Maturing an antibody Fv against a bacterial 6-carboxy-5,6,7,8-tetrahydropterin synthase

The target is 6-carboxy-5,6,7,8-tetrahydropterin synthase from Pseudomonadota, and the binder is an antibody Fv, a heavy variable domain paired with a light one. Nothing described here has been made or assayed: the structures are models, and every effect on binding is a prediction.

Target sequence: MQFTVHQRFFFDAAHTLQREVEAAGSRRIHGHTYHAEISVAGPRDPETGMVIDLGHLRTRCAALREQLDHHLLDEVPGLGPATLENLCVFIATALADLRPAPSRVRVWREGVGDGCVLDL
Starting binder sequence: VH: QVQLQQSGAELVKPGASVKLSCTPSGFSLLNLWIQWVKQRPEQGLEWIGRIYANNGDIKYDPKFQGKATITADTSSNTAYLQLSSLTSEDTAVYYCASLGLQIAIEGILYYWGQGTTVTVSS VL: DIEMTQSPSSLGVSVGEKVTMSCKSSQNLLYSNDQKNYLAWYQQKPGQSPKLLIYWASTRASGVPDRFTGTGSGTDFTLTISSVKAEDLAVYYCQQDYDHVLTFGAGTKLELK

The predicted pose of the binder on its target:
């Protein structure tokens, strides 16, 4: 029997991006609320009844949130350009030592209506 | 694509120390788990340890405790392996390696540096 | 430490032949919570850095030809090359990362006859 459990968090951050169509607007600082969801798929551990300890996953997500929340993403070390794709990679690599390993990372902006999924 | 550029070959005397470097190009060190691997001439691969500079997580194989010191300098985007009290047993090629960007498992070594040859002569 | 034992130590084959090589771990590498075997295979050609072929025992890394297949679970694993090419001359290493302490097998050297 397979389950998928998840932990979500959100953070408020700003960024600048250069886009061909929106170059002038993209050079301005834009603030957004970002949502992240980390999914872990697997059977329950027969001893604990859990796929993963969600309390532990939540603690790890809180540490990630501290790196991102109320920051200019352009200045977050290790993120690179402040794209949804790079946010997914940043989060996934920060959690690369988890056992069980994450199966998916999703980042989206509700107010913009866009998002990115990284399948692992 | 991430490339791991390693420092050049070293010829050193027994008892000395050496510091090897590993610099990712096109990507930040802070988003990589840098692993160090030793390969003696005509022999297999031996894990030394790793660092995740983002949170300061460092781990060593017990056999290299006291021999190896792994550090990172985020301002230069470079990870380091220092080897102390060198002996002929330390003559080897030393690789740095890291996870792949879509294989986010810290112990799966997708990117490999070219290796640094250390020769301890006496 | 989890010990990794590879066999044979060397293997001579002709182009087009099927090759199998074995990797055995001293402990179970199947993590019950995600049903993944934390076992990888690497290829190292003479004078080159190792190259990842297979991870999670059976998942082919990007760009690795279909002729390379990883199988097995738990403590017993196999790398198969379905039709050997001249470019496959290399040493093949298995590696575990089950307990975050990475260990490698001693390698299987593939030689063309």
């Amino acid at each position: 029997m397979q389950f998928t459990v998840h932990q979500r968090f959100f953070f408020d951050a700003a960024h600048t991006l250069q886009r061909e169509v929106e170059a002038a607007g993209s050079r301005r600082i834009h603030g957004h609320t970002y949502h992240a969801e980390i999914s872990v798929a697997g059977p329950r551990d027969p001893e604990t009844g859990m796929v993963i300890d969600l309390g532990h996953l939540r603690t790890r997500c809180a540490a990630l949130r501290e790196q991102l929340d109320h920051h200019l993403l352009d200045e977050v070390p290790g993120l690179g350009p402040a794209t949804l794709e790079n946010l997914c990679v940043f989060i996934a690599t920060a959690l690369a030592d988890l056992r069980p390993a994450p199966s998916r990372v999703r980042v989206w902006r509700e107010g913009v209506g866009d998002g990115c999924v990284l399948d692992l | 694509q991430v490339q791991l550029q390693q420092s050049g070959a070293e010829l050193v005397k027994p008892g000395a120390s050496v510091k090897l470097s590993c610099t990712p190009s096109g990507f930040s060190l802070l988003n990589l788990w840098i692993q160090w691997v030793k390969q003696r001439p005509e022999q297999g691969l031996e894990w030394i340890g790793r660092i995740y500079a983002n949170n300061g997580d460092i781990k060593y194989d017990p056999k290299f405790q006291g021999k190896a010191t792994i550090t990172a300098d985020t301002s230069s985007n470079t990870a380091y392996l220092q080897l102390s009290s060198l002996t002929s047993e330390d003559t080897a090629v030393y690789y740095c390696a890291s996870l792949g960007l879509q294989i986010a498992i810290e112990g799966i070594l997708y990117y490999w540096g070219q290796g640094t040859t250390v020769t301890v002569s006496s | 430490d989890i010990e990794m034992t590879q066999s044979p130590s060397s293997l001579g084959v002709s182009v087009g032949e099927k090759v199998t090589m074995s990797c055995k771990s001293s402990q179970n590498l199947l993590y019950s919570n995600d049903q993944k075997n934390y076992l990888a295979w690497y290829q190292q050609k003479p004078g080159q850095s190792p190259k990842l072929l297979i991870y999670w025992a059976s998942t082919r890394a990007s760009g690795v030809p279909d002729r390379f297949t990883g199988t097995g679970s738990g403590t017993d694993f196999t790398l198969t090359i379905s039709s050997v090419k001249a470019e496959d001359l290399a040493v093949y290493y298995c590696q575990q990362d089950y307990d975050h302490v990475l260990t490698f097998g001693a390698g299987t050297k593939l030689e063309l006859k």

Binder residues carry the prefix H: for the heavy chain or L: for the light chain, and residues without a prefix belong to the target. Numbering runs sequentially along each chain.

The site combines a helical stretch (Val89 to Leu95), the loop that follows it (Ala96, Asp97, and Arg99 to Pro102), strand residues near Leu118, and outlying loops around Pro43 to Asp45, Met50 to Val51 and Pro77 to Gly78. It is largely nonpolar, but Asp97 and Arg99 put opposite charges close together. In the starting model, H:Trp33 hydrogen-bonds to the backbone of Thr93, H:Tyr52 rests on Ala94, and H:Asn54 hydrogen-bonds to Gln67. On the light chain, L:Tyr31, L:Tyr38, L:Asp97 and L:His100 gather around Arg99.

The first candidate carries L:Asn33 to Gln, in CDR-L1. With this mutation, the binder may well bind the target more avidly, and it becomes the parent sequence. L:Asn33 hydrogen-bonds to the backbone of Val51 and touches Pro100. L:Gln33 keeps both contacts, adds a hydrogen bond to the backbone of Met50, and reaches Asp45. The likely reason is length: glutamine bears the same amide as asparagine on a longer chain. A small contact between H:Ser28 and Gly78 disappears.

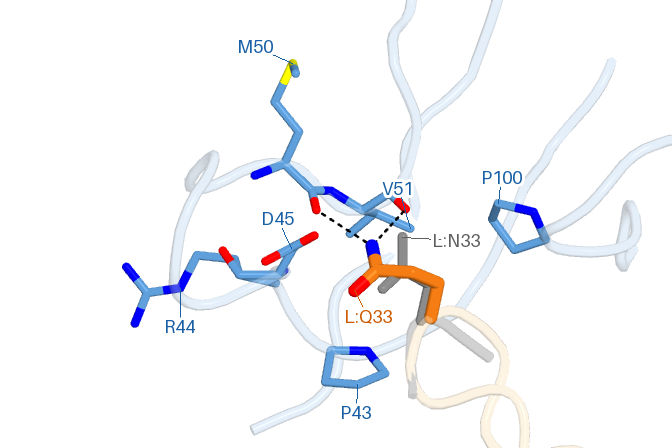
L:Asn33 to Gln beside Pro43, Asp45, Met50, Val51 and Pro100, with the old side chain in gray, the new one in orange and target residues in blue. In every panel, a dashed line is a polar contact in that particular model; the text counts only contacts that most of the models share.

The next candidate carries H:Ala104 to Tyr, in CDR-H3. Predicted binding by this variant surpasses that of the parent sequence, so the mutation is carried forward. H:Ala104 touches only Ala92, whereas H:Tyr104 lies against Val89, Ala92, Leu118 and Leu120. A large aromatic side chain probably covers this nonpolar patch better than a methyl group can. In the same model, L:His100 gains a hydrogen bond to the backbone of Asp97.

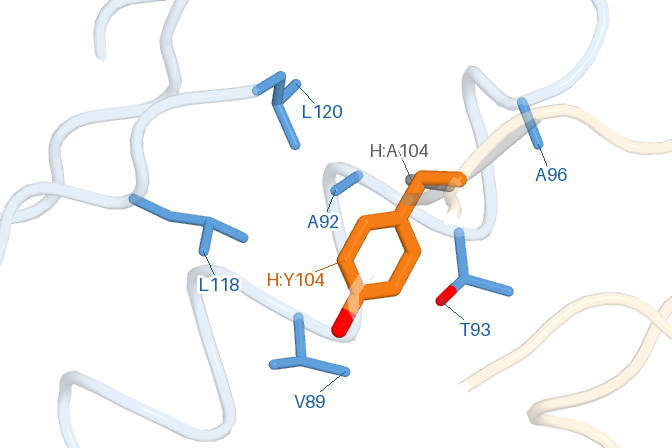
H:Ala104 to Tyr beside Val89, Ala92, Leu118 and Leu120.

Another candidate combines H:Trp33 to Met, H:Glu106 to Lys and L:Gln33 to Glu. Were the binder to take on these three mutations, the expected result would be a large loss of binding, and the parent sequence stands. In the parent, H:Trp33 hydrogen-bonds to the backbone of Thr93 and covers Ala96 and Asp97, H:Glu106 pairs backbone to backbone with Ala96, and L:Gln33 hydrogen-bonds to the backbones of Met50 and Val51. The variant's model is too uncertain to show what replaces these contacts. One plausible contributor is L:Glu33, which would bring negative charge near Asp45, but the three effects cannot be separated.

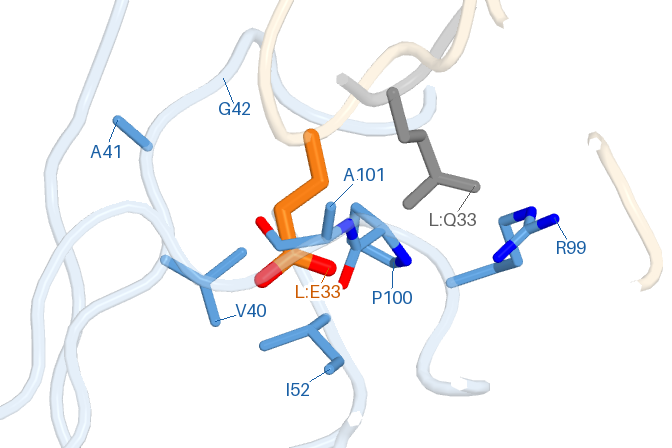
L:Gln33 to Glu, laid onto the earlier design's pose, near Ala41, Gly42, Arg99, Pro100 and Ala101.

A single mutation follows in CDR-H3, H:Ile105 to Asn. With it, the binder may well bind the target less avidly, and it is not kept. H:Ile105 only grazes Ala96, and H:Asn105 does little more, grazing Ala96 and Arg99. Elsewhere, L:Asp34 and L:Lys36 gain contact with Ala101, while H:Tyr104 loses Val89. These small shifts do not clearly explain the decline.

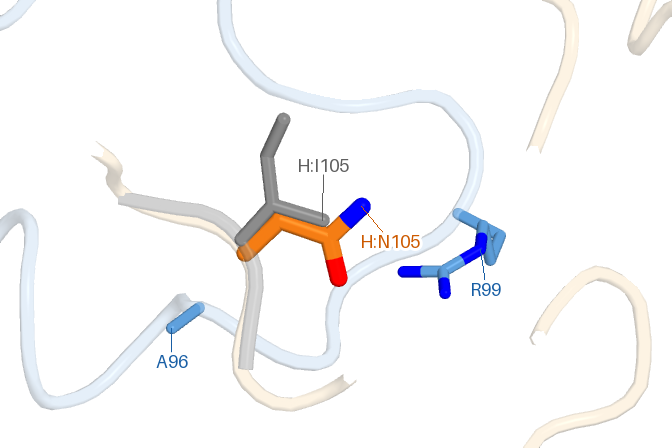
H:Ile105 to Asn beside Ala96 and Arg99.

At the neighboring position, a candidate carries H:Glu106 to Trp. Predicted binding by this variant trails that of the parent sequence by a wide margin, and the mutation is dropped. H:Trp106 still lies on Ala96 and Asp97, but the backbone pairing with Ala96 is gone. So are the contacts of H:Trp33 with Ala96 and of H:Tyr104 with Leu118, and the hydrogen bond from L:Asp34 to the backbone of Ala101. New hydrogen bonds to Arg99 from L:Tyr31 and L:Tyr98 do not appear to compensate. Tryptophan's bulk may be what disturbs its neighbors.

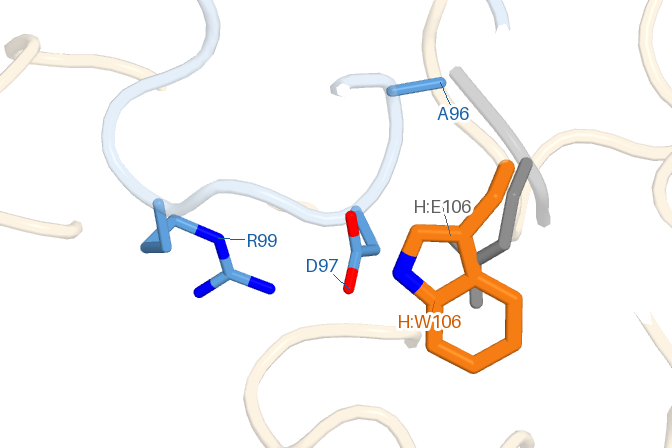
H:Glu106 to Trp beside Ala96, Asp97 and Arg99.

In CDR-L3, a candidate carries L:His100 to Leu. Were the binder to take on this mutation, the expected result would be a large loss of binding, so histidine stays. L:His100 hydrogen-bonds to the backbone of Asp97 and packs against Asp97 and Arg99. The placement of L:Leu100 is not modelled reliably, but a leucine side chain cannot hydrogen-bond, which probably matters beside two charged residues.

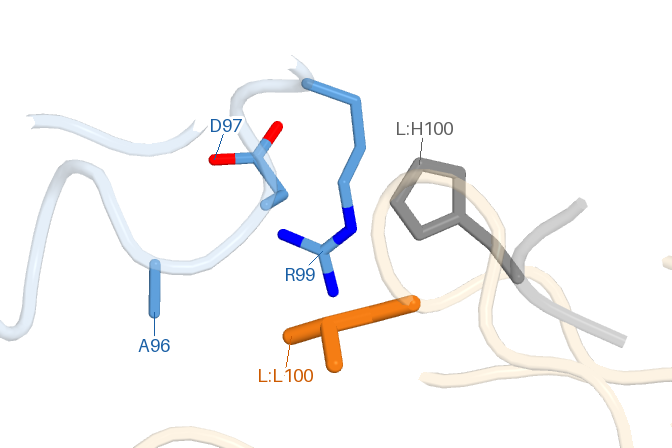
L:His100 to Leu beside Ala96, Asp97 and Arg99.

Also in CDR-L3, a candidate carries L:Asp97 to Gly. With this mutation, the binder may well bind the target less avidly, and the parent sequence is unchanged. L:Asp97 touches Arg99 in two ways, through a backbone hydrogen bond and through a side-chain salt bridge. Glycine retains the first and loses the second. Hydrogen bonds from L:Asp34 to the backbone of Ala101 and from L:His100 to the backbone of Asp97 vanish too. Losing a negative charge opposite Arg99 is a reasonable explanation.

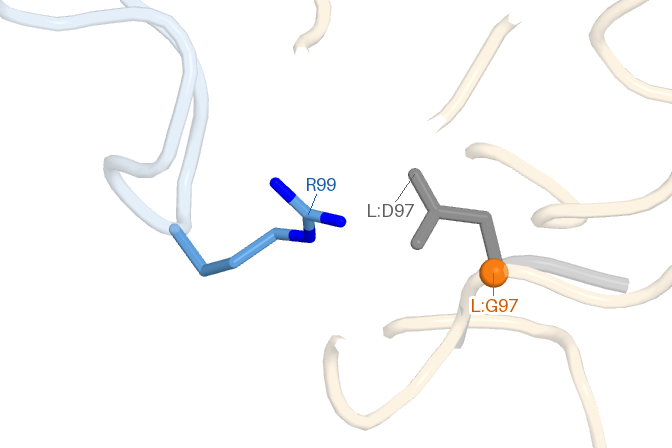
L:Asp97 to Gly beside Arg99.

The next candidate combines H:Leu32 to Trp, L:Tyr31 to Ser and L:Tyr38 to Arg. Predicted binding by this variant falls far short of that of the parent sequence, and none of the three is retained. H:Leu32 merely brushes Thr93, but L:Tyr31 covers Arg99 and Pro100, and L:Tyr38 also lies on Arg99. The new side chains cannot be placed with confidence. L:Arg38 would probably set one positive charge against another, although the loss cannot be assigned to it alone.

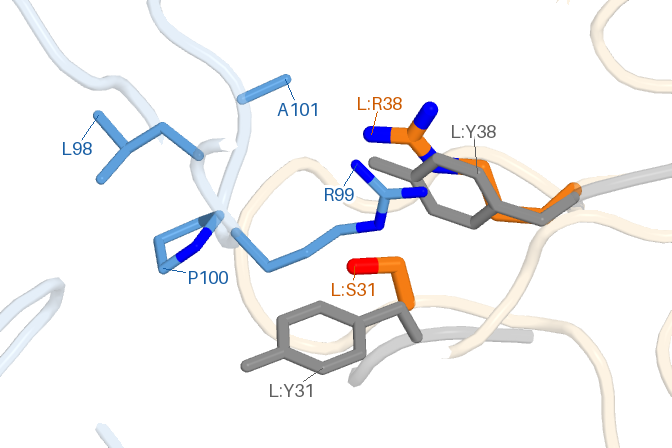
L:Tyr31 to Ser and L:Tyr38 to Arg, laid onto the earlier design's pose, near Arg99, Pro100 and Ala101.

Position 33 of the light chain returns with L:Gln33 to Ile. Were the binder to take on this mutation, the expected result would be a large loss of binding, and glutamine remains. L:Gln33 hydrogen-bonds to the backbones of Met50 and Val51 while touching Asp45 and Pro100. The model gives no dependable position for L:Ile33, but isoleucine's side chain has no hydrogen-bonding group, so those polar contacts would be forfeited.

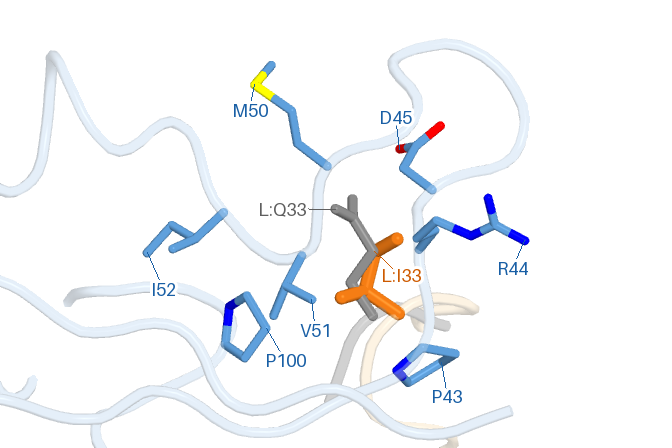
L:Gln33 to Ile beside Pro43, Asp45, Met50, Val51 and Pro100.

A heavy-chain candidate combines H:Leu30 to Gln, H:Trp33 to Ala and H:Leu99 to Asp. With these mutations, the binder may well bind the target far less avidly, and all three are set aside. H:Leu30 lies on Pro77, H:Trp33 hydrogen-bonds to the backbone of Thr93 and covers Ala96 and Asp97, and H:Leu99 just reaches Ala96. The variant's own contacts are unclear. Alanine is too small to replace tryptophan's coverage, which may account for part of the loss, but the mutations were not tried separately.

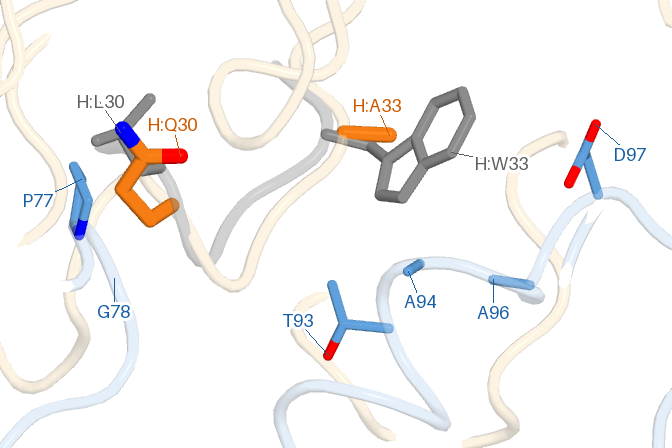
H:Leu30 to Gln and H:Trp33 to Ala beside Pro77, Gly78, Thr93, Ala96 and Asp97.

A CDR-H3 candidate combines H:Leu99 to Phe, H:Ile105 to Asn and H:Glu106 to Ile. Predicted binding by this variant surpasses that of the parent sequence, and all three mutations are carried forward. H:Phe99 now packs firmly on Ala96, H:Asn105 just grazes Arg99, and H:Ile106 keeps contact with Ala96 and Asp97 despite losing the backbone pairing. H:Tyr104 gains a hydrogen bond to the backbone of Ala92, and H:Leu101 reaches Val89. H:Trp33 gives up Ala96. Removing the negative charge of H:Glu106 from beside Asp97 may help, but no single mutation can be credited.

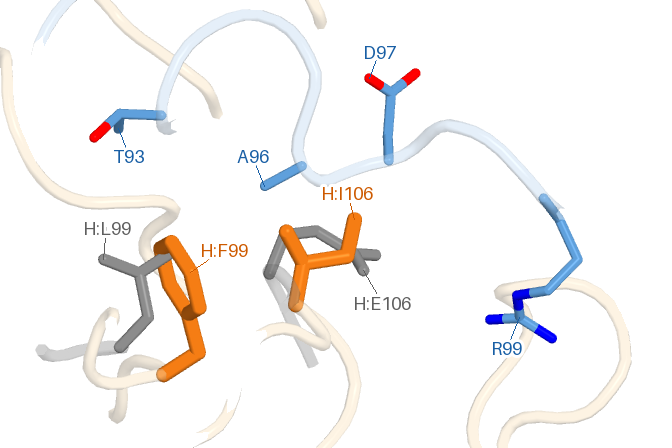
H:Leu99 to Phe and H:Glu106 to Ile beside Thr93, Ala96, Asp97 and Arg99.

In CDR-H2, a candidate carries H:Tyr52 to Ile. Were the binder to take on this mutation, the expected result would be a large loss of binding, so tyrosine is kept. H:Tyr52 packs against Thr93 and Ala94, while H:Ile52 makes no lasting contact with the target. A salt bridge between L:Asp97 and Arg99 appears in this model, yet it does not rescue the prediction. Isoleucine is smaller and lacks the aromatic ring, which probably leaves this part of the helix uncovered.

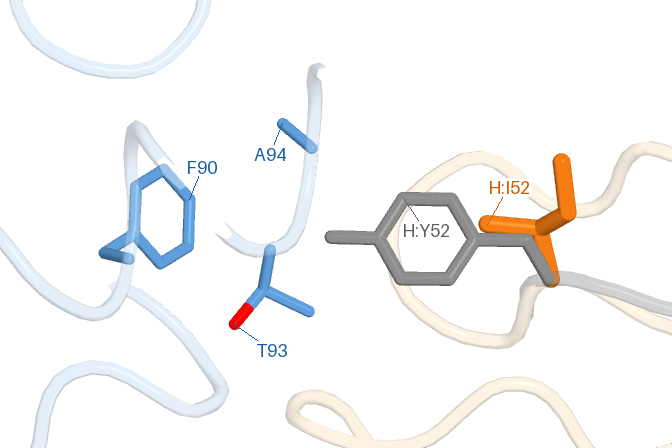
H:Tyr52 to Ile beside Phe90, Thr93 and Ala94.

Another candidate combines H:Asn54 to Leu, H:Tyr104 to Phe and L:Tyr38 to Phe. With these mutations, the binder may well bind the target far less avidly, and the parent sequence stands. Much of the packing survives: H:Leu54 on Gln67 and Phe90, H:Phe104 on Ala92, Ala96, Ala101, Pro102 and Leu120, and L:Phe38 on Arg99. What disappears is the hydrogen bond from H:Asn54 to Gln67 and that from H:Tyr104 to the backbone of Ala92. Lost polarity is therefore a likely cause, though its source among the three is unresolved.

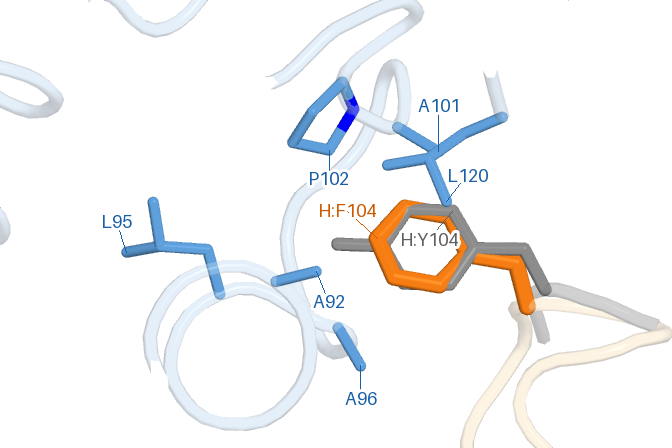
H:Tyr104 to Phe beside Ala92, Ala96, Ala101, Pro102 and Leu120.

A further candidate carries H:Tyr104 to Ala. Predicted binding by this variant trails that of the parent sequence, and tyrosine is retained. Of the tyrosine's contacts, H:Ala104 keeps only Leu120. H:Phe99 and H:Leu101 pick up some packing nearby, while L:Gln33 loses a hydrogen bond to the backbone of Pro43. The small side chain presumably leaves much of the nonpolar patch exposed.

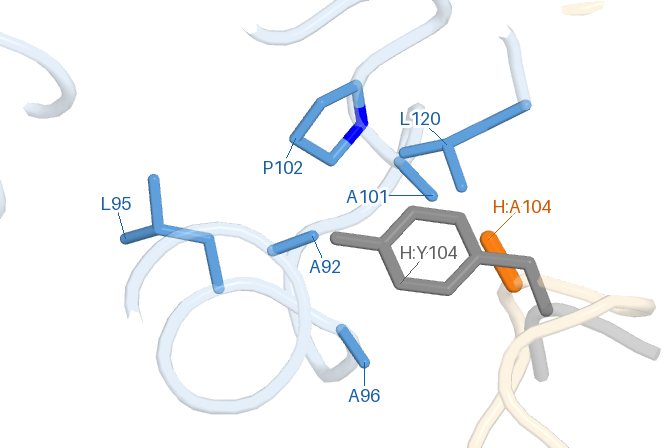
H:Tyr104 to Ala beside Ala92, Ala96, Ala101, Pro102 and Leu120.

The best design overall is therefore the parent sequence carrying L:Gln33, H:Phe99, H:Tyr104, H:Asn105 and H:Ile106. It is predicted to bind far better than the starting antibody.

Final binder sequence: VH: QVQLQQSGAELVKPGASVKLSCTPSGFSLLNLWIQWVKQRPEQGLEWIGRIYANNGDIKYDPKFQGKATITADTSSNTAYLQLSSLTSEDTAVYYCASFGLQIYNIGILYYWGQGTTVTVSS VL: DIEMTQSPSSLGVSVGEKVTMSCKSSQNLLYSQDQKNYLAWYQQKPGQSPKLLIYWASTRASGVPDRFTGTGSGTDFTLTISSVKAEDLAVYYCQQDYDHVLTFGAGTKLELK

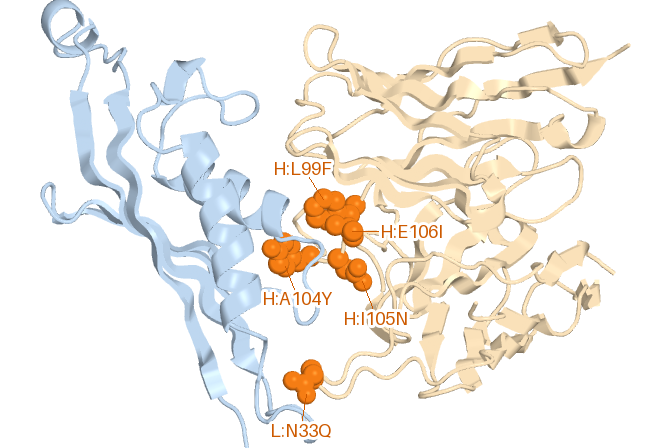
The whole final complex, with the target in pale blue, the binder in pale orange and the side chains that differ from the start as orange spheres.

Taken together, the predictions favor a binder that covers the nonpolar helix and loop with aromatic side chains while meeting the polar groups around them. Position H:104 calls for tyrosine: alanine is predicted to be weaker in both settings where the two are compared, and phenylalanine appears only in a losing combination. H:Tyr52 should stay aromatic, since isoleucine alone costs much. H:Trp33 also seems worth keeping, although both of its replacements came with other mutations.

L:33 favors an uncharged side chain that is long enough and able to hydrogen-bond. Glutamine is preferred to asparagine, isoleucine does badly, and glutamate fails in company. Around Asp97 and Arg99, the predictions support L:His100 and L:Asp97, and more tentatively the tyrosines at L:31 and L:38. Added positive charge facing Arg99 is best avoided.

CDR-H3 depends on context. Tryptophan at H:106 looks harmful, while isoleucine there succeeds alongside H:Phe99 and H:Asn105. H:Asn105 is unfavorable by itself in the earlier background, so these three are best treated as a set until each is tested alone.